Scientist: The target is regulatory protein RecX from Bacteroidota.

Target sequence: MNEAREKIRGYCLYRERSQKEVRDKLLSYGLFPEIADTLLSELIQERFVDEERFARAFVRGKYKIKKWGRIKIKQALYPHQLSAYVLKKAFSEIDPELYYQNLIALCQKRWPLSKGPNDYVRRSKLIGYLQRQGYEMDLIRDVVEAELGRD

Starting minibinder: SIYDAIDAALIAIDKIDDLQDDIMMKIQYDIFVNDVKEPKTQASLAKNFGKYGALQSLKEKLEKLRKFLTKNA

A model of the two together, with the target as the first chain:
């Protein structure tokens, strides 16, 4: 019990963790589920674990550093089983201006790699990439038109 | 088409980059938080460095293929 408490506190201090991550880690120590839930409750009361703090840090890191779009960030957060309220608060971390600038930068970097027999096919490949990075189609259309001109 | 093949290689490279990021986080945790002398930590590091290296080798081969296909488009 005390050994598990020390290990899990270090796990939480290294970086922000969701409640699901902490519970899964506790179970990986070989603890019975009711013991893992008791320790998880202690960690929440002591503020070692905070779902909103985790979700805000996750969104902030993915959009600023990895330059992910909202759709990809939300898909990656799905296994953490976060509430709609927590997700809404977490996505408020996104600065719309920086988010738009990230999409412009990705567009500019990827265009030379997007190959096709004509510009229509090249644009299709570029749009597919930007969509896979998790950006919304209406925003992708606006950025591609602004950067490459109308078809 | 050859253009679809080029795009498929780029997609695979993008996915490998994401996988390598996840693996590197696990490696960093083992190095900075766990006791690296423990056998479990050493096994985890060996496994994850091996996965990272295999993915790097595959990514390099995919990049060579993509460049070859681009020249022949």
């Amino acid at each position: 019990m005390n050994e598990a408490r020390e290990k899990i506190r270090g796990y939480c201090l290294y970086r922000e963790r969701s409640q699901k991550e902490v519970r899964d880690k506790l179970l990986s120590y070989g603890l019975f589920p009711e013991i893992a839930d008791t320790l998880l409750s202690e960690l929440i009361q002591e503020r070692f674990v905070d779902e909103e703090r985790f979700a805000r840090a996750f969104v902030r890191g993915k959009y600023k550093i990895k330059k992910w779009g909202r759709i990809k960030i939300k898909q990656a957060l799905y296994p953490h089983q976060l509430s709609a309220y927590v997700l809404k608060k977490a996505f408020s971390e996104i600065d719309p201006e920086l988010y738009y600038q990230n999409l412009i930068a990705l567009c500019q970097k990827r265009w030379p790699l997007s190959k096709g027999p004509n510009d229509y096919v090249r644009r299709s490949k570029l749009i597919g990439y930007l969509q896979r990075q998790g950006y919304e189609m209406d925003l992708i259309r606006d950025v591609v038109e602004a950067e490459l001109g109308r078809d | 088409s050859i253009y679809d093949a080029i795009d498929a290689a780029l997609i695979a490279i993008d996915k490998i980059d994401d996988l390598q990021d996840d693996i590197m986080m696990k490696i960093q945790y083992d190095i900075f938080v766990n006791d690296v002398k423990e056998p479990k930590t050493q096994a985890s590091l060996a496994k994850n460095f091996g996965k990272y290296g295999a993915l790097q080798s595959l990514k390099e081969k995919l990049e060579k293929l993509r460049k070859f296909l681009t020249k022949n488009a």

Colleague: All structures and binding changes here are computed predictions, unconfirmed by measurement.

Scientist: What happens if the binder takes L to E at position 10, D to T at position 14 and M to E at position 25?

Colleague: Predicted binding is much weaker, so the starting design remains the baseline. In its first helix, L10 lies against the target's R110 and L113, D14 forms a salt bridge with that same arginine, and M25 meets target R15. The variant cannot be placed reliably on RecX, and the loss cannot be assigned to any one substitution.

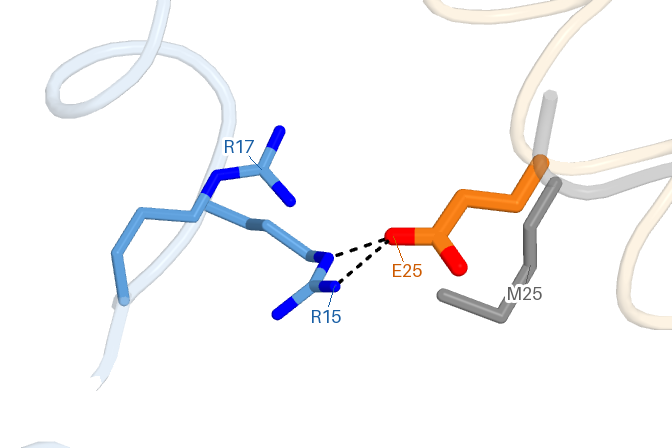
M to E at binder position 25 is shown with target R15 and R17, the old side chain in gray, the new in orange and target residues in blue. Throughout, dashed lines are the polar contacts of just the one model drawn; the text goes by what most predictions agree on, which may be fewer bonds.

Scientist: How about Y to F at position 3, Q to H at position 28 and Y to R at position 29?

Colleague: That combination is expected to hurt badly. In the baseline, Y3 rests on target K115, G116 and P117, Q28 grazes target Y14, and Y29 lies against target Y11 and Y14. The variant sits differently on RecX, and none of the new residues keeps a stable contact.

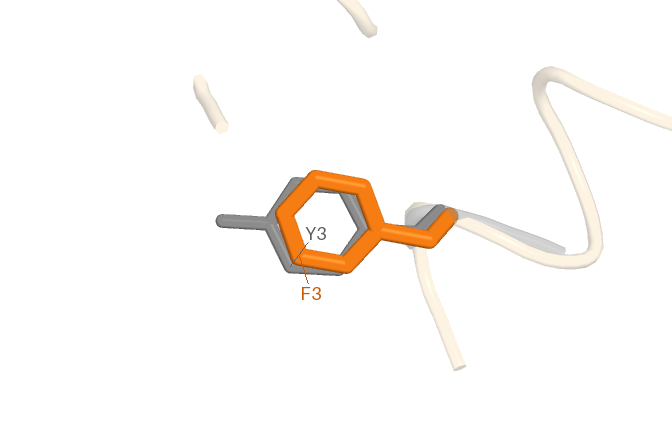
Y to F at binder position 3 is shown with the old binder overlaid on the new pose and no target residue near enough to draw.

Scientist: What does R to Q at position 66 do?

Colleague: It is predicted to boost binding, and becomes the baseline. R66, in the binder's second helix, only brushes target L113, and Q66 has no lasting contact. Removing a positive charge may suit a surface rich in lysine and arginine, though the contacts themselves don't explain the gain.

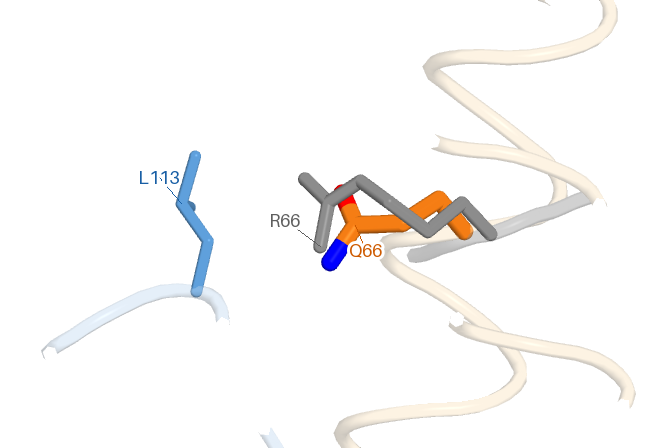
R to Q at binder position 66 is shown with target L113.

Scientist: And Q to E at position 28, K to N at position 37 and N to Q at position 72?

Colleague: Predicted binding is stronger, and all three carry forward. Binder E28 grazes target Y14 as the glutamine does, while position 37 in the loop and position 72 in the second helix have no steady partner before or after. A more negative binder may again be favorable, but that is an inference about the group.

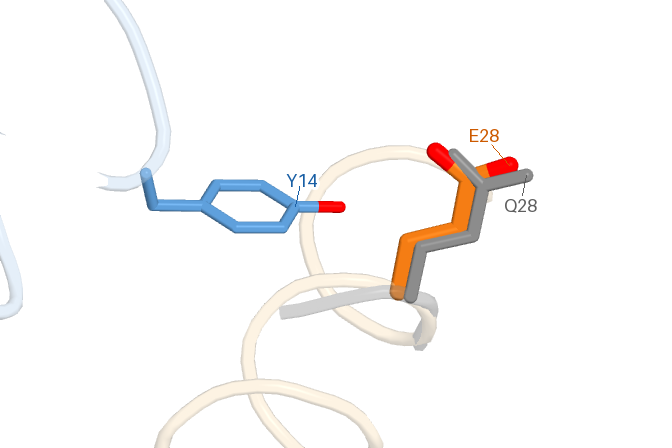
Q to E at binder position 28 is shown with target Y14.

Scientist: What about L to E at position 10 alone?

Colleague: It is predicted to diminish binding sharply. The leucine's packing against target R110 and L113 gives way to a complex with no dependable arrangement. Arginine has a hydrocarbon stretch beneath its charged tip, so this spot probably rewards a nonpolar side chain despite the nearby positive charge.

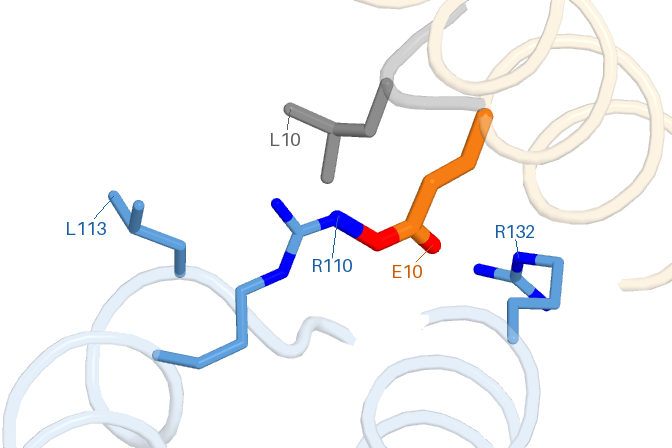
L to E at binder position 10 is shown with target R110, L113 and R132.

Scientist: How does I to M at position 6 fare?

Colleague: It is expected to hurt, so I6 stays. Either side chain lies against target K115, but in the variant binder T70 loses its contact with that lysine, while binder D21 gains packing against target K66. The more flexible methionine may support the region around the target's K115 less well.

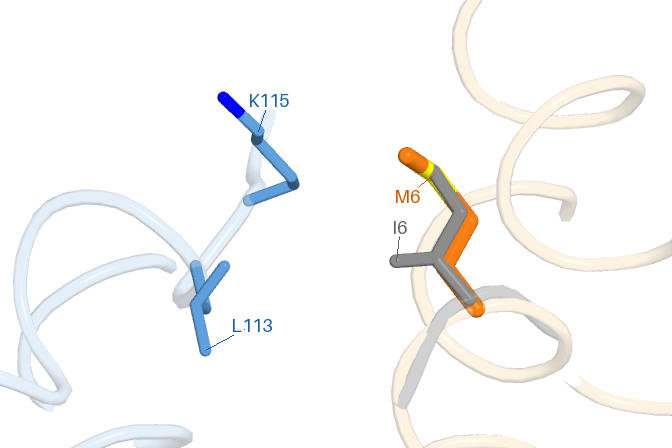
I to M at binder position 6 is shown with target L113 and K115.

Scientist: Suppose the variant has D to P at position 7, D to P at position 18 and Y to F at position 29?

Colleague: Predicted binding is far weaker. Baseline D7 touches target K125, D18 pairs with target K72, and Y29 meets target Y11 and Y14, whereas the variant has no trustworthy placement. Proline lacks the backbone hydrogen that helical bonding needs, so disruption of the first helix is plausible, although the substitutions aren't separated.

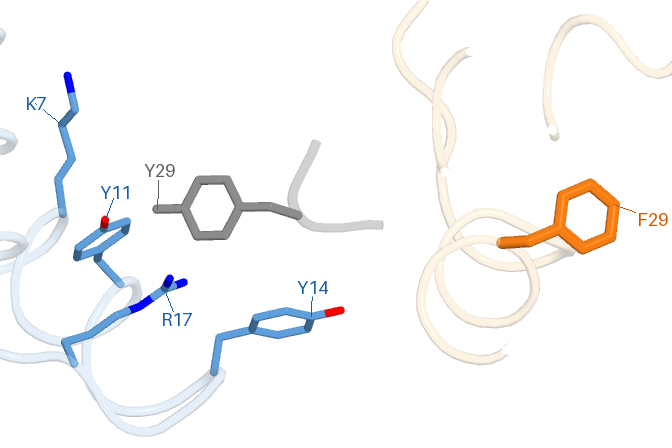
Y to F at binder position 29 is overlaid on the earlier pose, with target K7, Y11, Y14 and R17.

Scientist: What comes of L to Q at position 10?

Colleague: It is expected to hurt a great deal. Glutamine still reaches target R110 but loses L113. Binder D14 also loses packing against target Y129, as does binder T70 against target K115, although binder Y29 gains a hydrogen bond to the backbone of target Y11. Since glutamine is neutral, the trouble at this position seems to go beyond charge to the loss of leucine's nonpolar fit.

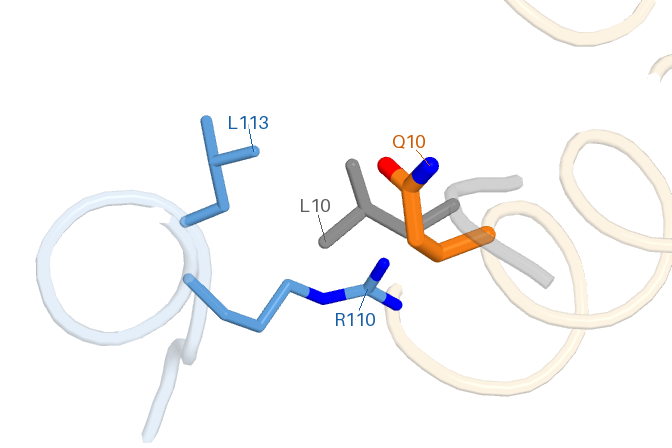
L to Q at binder position 10 is shown with target R110 and L113.

Scientist: And D to W at position 21, Y to L at position 29 and T to D at position 70?

Colleague: Together they are predicted to diminish binding greatly. In the baseline, D21 forms a salt bridge with target K66, Y29 rests on target Y11 and Y14, and T70 touches target K115. No convincing bound arrangement emerges for the variant. Tryptophan cannot keep the salt bridge, but any of the substitutions could contribute.

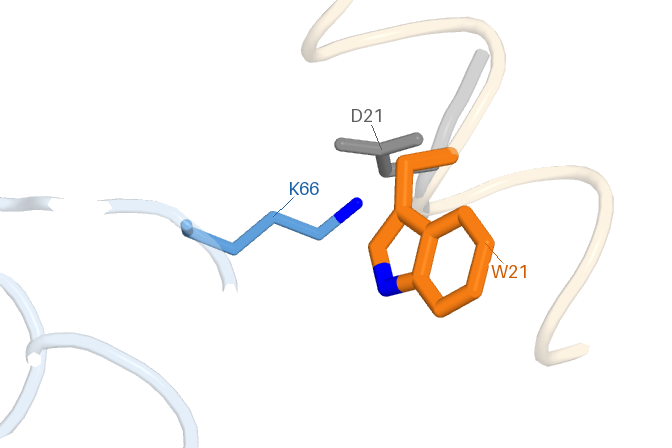
D to W at binder position 21 is overlaid on the earlier pose, with target K66.

Scientist: What about Y to D at position 29?

Colleague: That is expected to help, and it joins the baseline. The binder trades the tyrosine's packing against target Y11 and Y14 for salt bridges to target R15 and R17. The target's tyrosines stay engaged, with binder E28 now settling against Y14 and binder V33 against Y11. The likely advantage is that aspartate complements the arginines while its neighbors cover the rings.

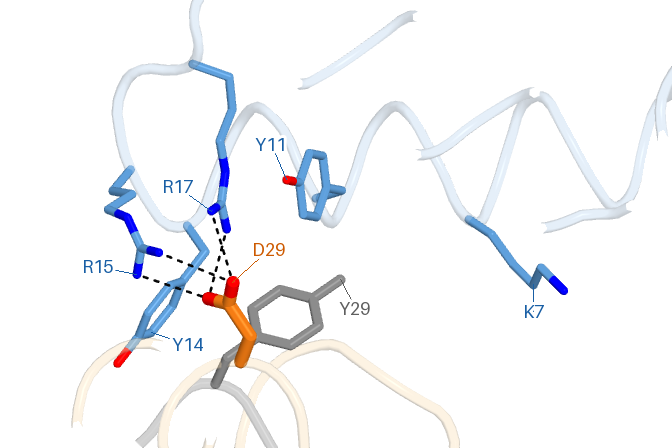
Y to D at binder position 29 is shown with target K7, Y11, Y14, R15 and R17.

Scientist: How does L to Y at position 10 compare?

Colleague: Predicted binding is much weaker. Where leucine nestles against target R110 and L113, tyrosine leaves the binder without a reliable placement. Its large ring and polar hydroxyl may fit poorly. Taken with glutamate and glutamine, this suggests a preference for a nonpolar side chain of moderate size.

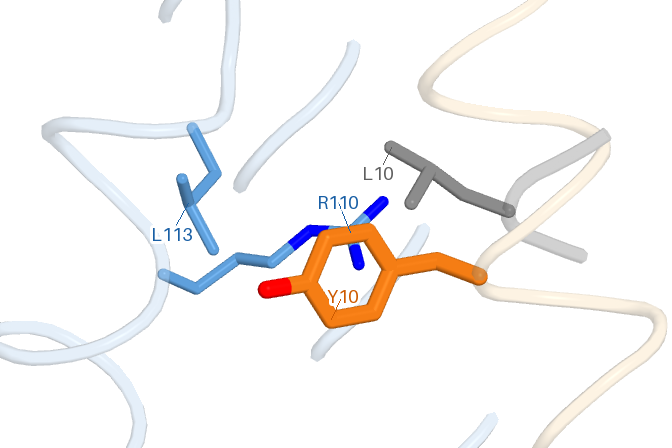
L to Y at binder position 10 is shown with target R110 and L113.

Scientist: What does I to L at position 13 do?

Colleague: Predicted binding is about the same, and the baseline keeps I13. Neither side chain at this first-helix position touches RecX consistently, which fits a neutral exchange between similar residues.

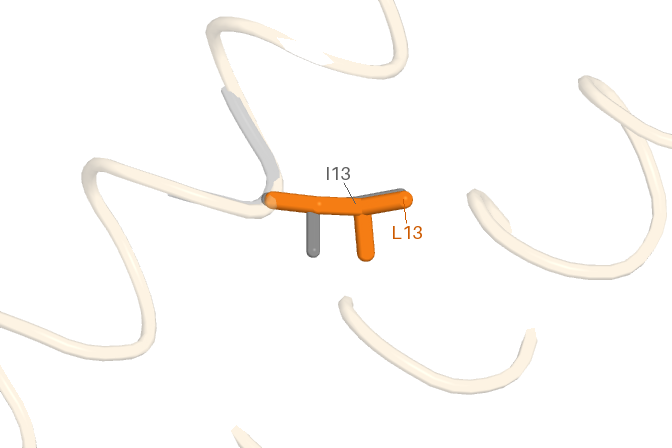
I to L at binder position 13 is shown, with no target residue near enough to draw.

Scientist: And M to L at position 25?

Colleague: It is expected to make little difference, so M25 stays. Leucine lies against target R15 as methionine does, and binder E28 gains a hydrogen bond to target Y14 without a clear benefit. Either nonpolar side chain appears adequate here.

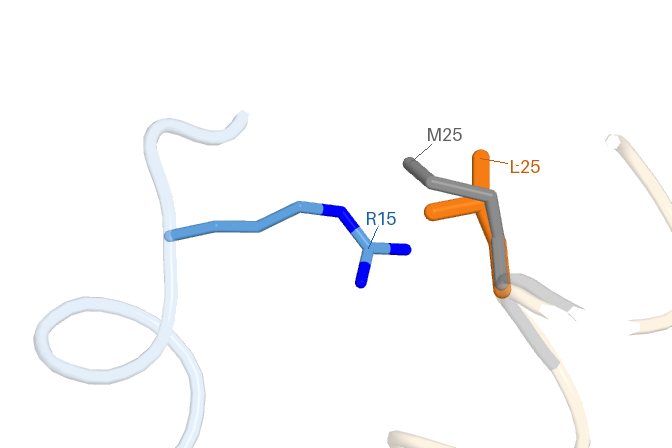
M to L at binder position 25 is shown with target R15.

Scientist: What happens with D to E at position 4, I to H at position 11 and V to I at position 33?

Colleague: The set is predicted to diminish binding. Yet binder position 4 keeps its salt bridge to target K125, position 11 still meets target R132, and position 33 still covers target Y11 and Y14. With the partners unchanged, the contacts don't explain the decline or single out a substitution.

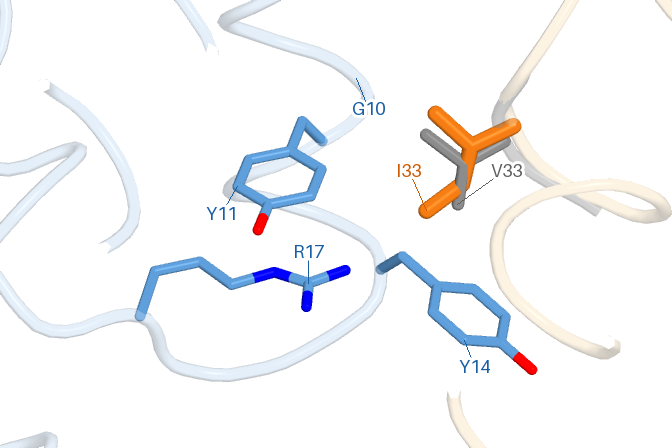
V to I at binder position 33 is shown with target G10, Y11, Y14 and R17.

Scientist: How about Y to L at position 3?

Colleague: Predicted binding is far weaker. Tyrosine spans the target loop at K115, G116 and P117, while leucine no longer reaches the proline. Binder D4 also loses its salt bridge to target K125. Aromatic rings often stack well on proline, so the tyrosine may anchor this end of the helix.

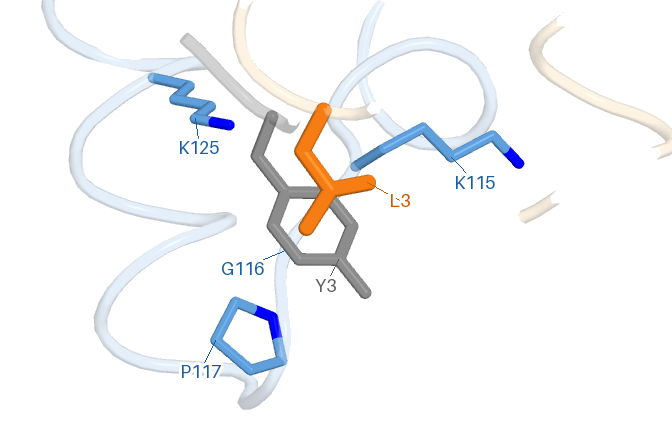
Y to L at binder position 3 is shown with target K115, G116, P117 and K125.

Scientist: What about F to M at position 49?

Colleague: Expected binding is essentially unchanged, and F49 is retained. This position in the binder's second helix has no persistent contact with RecX in either form.

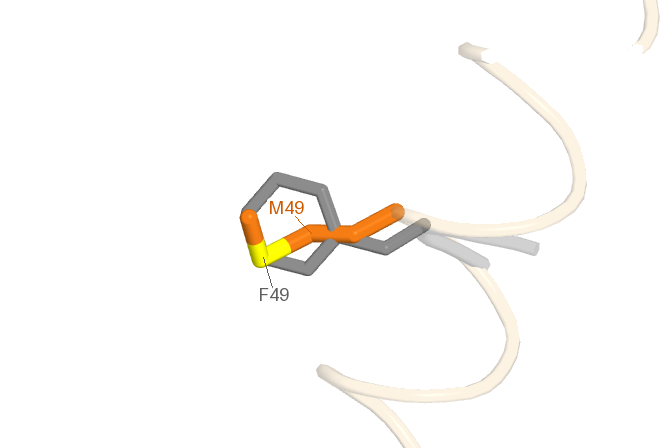
F to M at binder position 49 is shown, with no target residue near enough to draw.

Scientist: How does Y to T at position 3 fare?

Colleague: It is expected to hurt severely. Threonine keeps contact with target K115 and G116 and adds a backbone hydrogen bond to target K125, but loses target P117. The binder shifts, and its D14 comes away from target Y129. As with leucine, a smaller side chain seems unable to replace the ring's broad coverage of the loop.

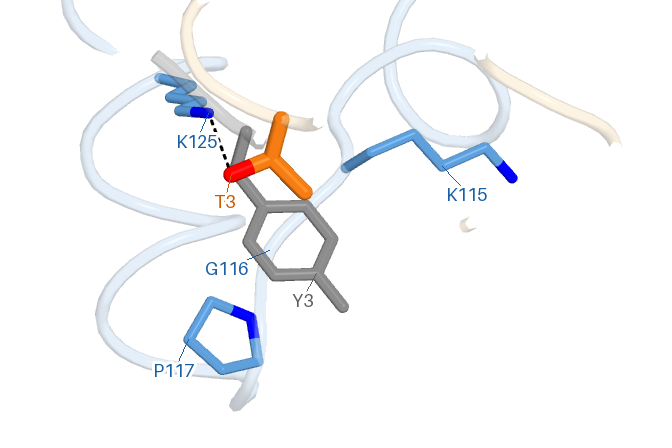
Y to T at binder position 3 is shown with target K115, G116, P117 and K125.

Scientist: And D to R at position 14?

Colleague: That is predicted to diminish binding drastically. Baseline D14 forms a salt bridge with target R110 and rests against target Y129, while the variant finds no well-defined placement. Reversing the charge probably turns attraction into repulsion, and the longer side chain may add crowding.

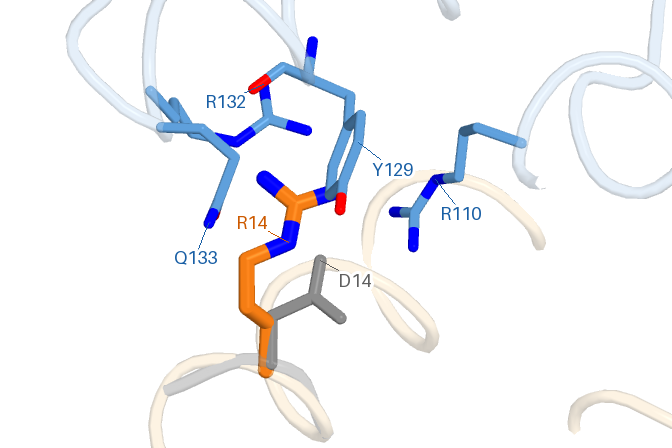
D to R at binder position 14 is overlaid on the earlier pose, with target R110, Y129, R132 and Q133.

Scientist: What about D to L at position 7, F to W at position 32 and K to Y at position 40?

Colleague: Predicted binding is much weaker, so the baseline stands. There, D7 touches target K125, F32 lies against target Y14, and K40 in the second helix skims target S28. The variant's position on RecX is too uncertain to read new contacts, and the individual effects remain unresolved.

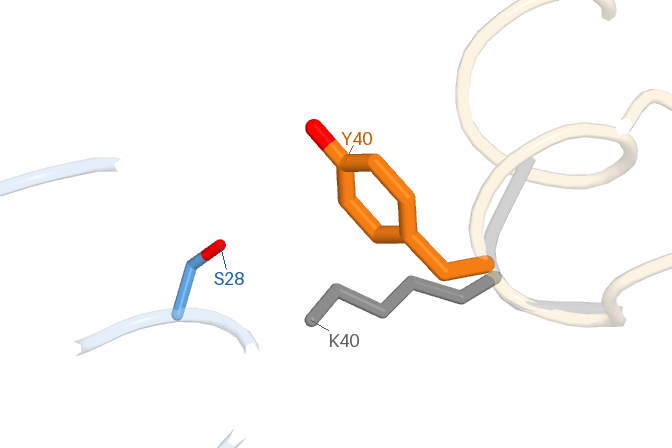
K to Y at binder position 40 is overlaid on the earlier pose, with target S28.

Scientist: Which design is best overall?

Colleague: The one combining Q to E at position 28, Y to D at position 29, K to N at position 37, R to Q at position 66 and N to Q at position 72. Its predicted binding is far stronger than the starting design's, and its interface is modelled with confidence.

Final sequence: SIYDAIDAALIAIDKIDDLQDDIMMKIEDDIFVNDVNEPKTQASLAKNFGKYGALQSLKEKLEKLQKFLTKQA

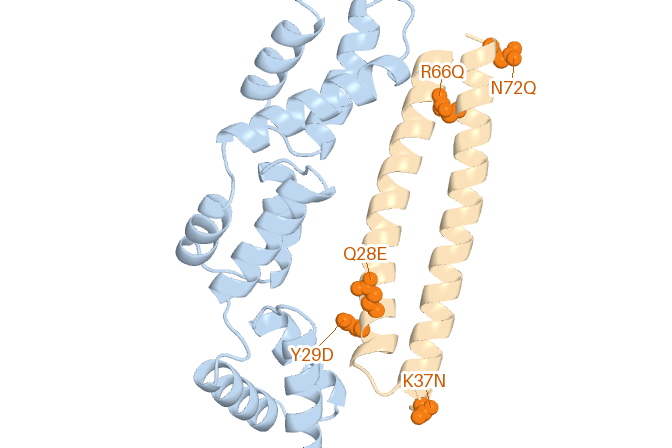
The final complex shows the target in pale blue and the binder in pale orange, with side chains that differ from the start as orange spheres.

Scientist: So what does this target want from a binder?

Colleague: The predictions favor a helix that presents acidic side chains to RecX's lysines and arginines. Single substitutions support binder D14 opposite target R110, and binder D29 opposite target R15 and R17. Binder D4, D18 and D21 pair with target K125, K72 and K66 respectively, though none is varied alone.

They also favor close packing: tyrosine at binder position 3 across the target's K115 to P117 loop, isoleucine at position 6, and leucine at position 10 against target R110 and L113. Position 25 accepts methionine or leucine, while binder E28, F32 and V33 cover the patch formed by target Y11 and Y14.

They argue against smaller, nonaromatic residues at position 3, polar or bulky ones at position 10, a positive charge at position 14 and, more tentatively, prolines within the binding helix.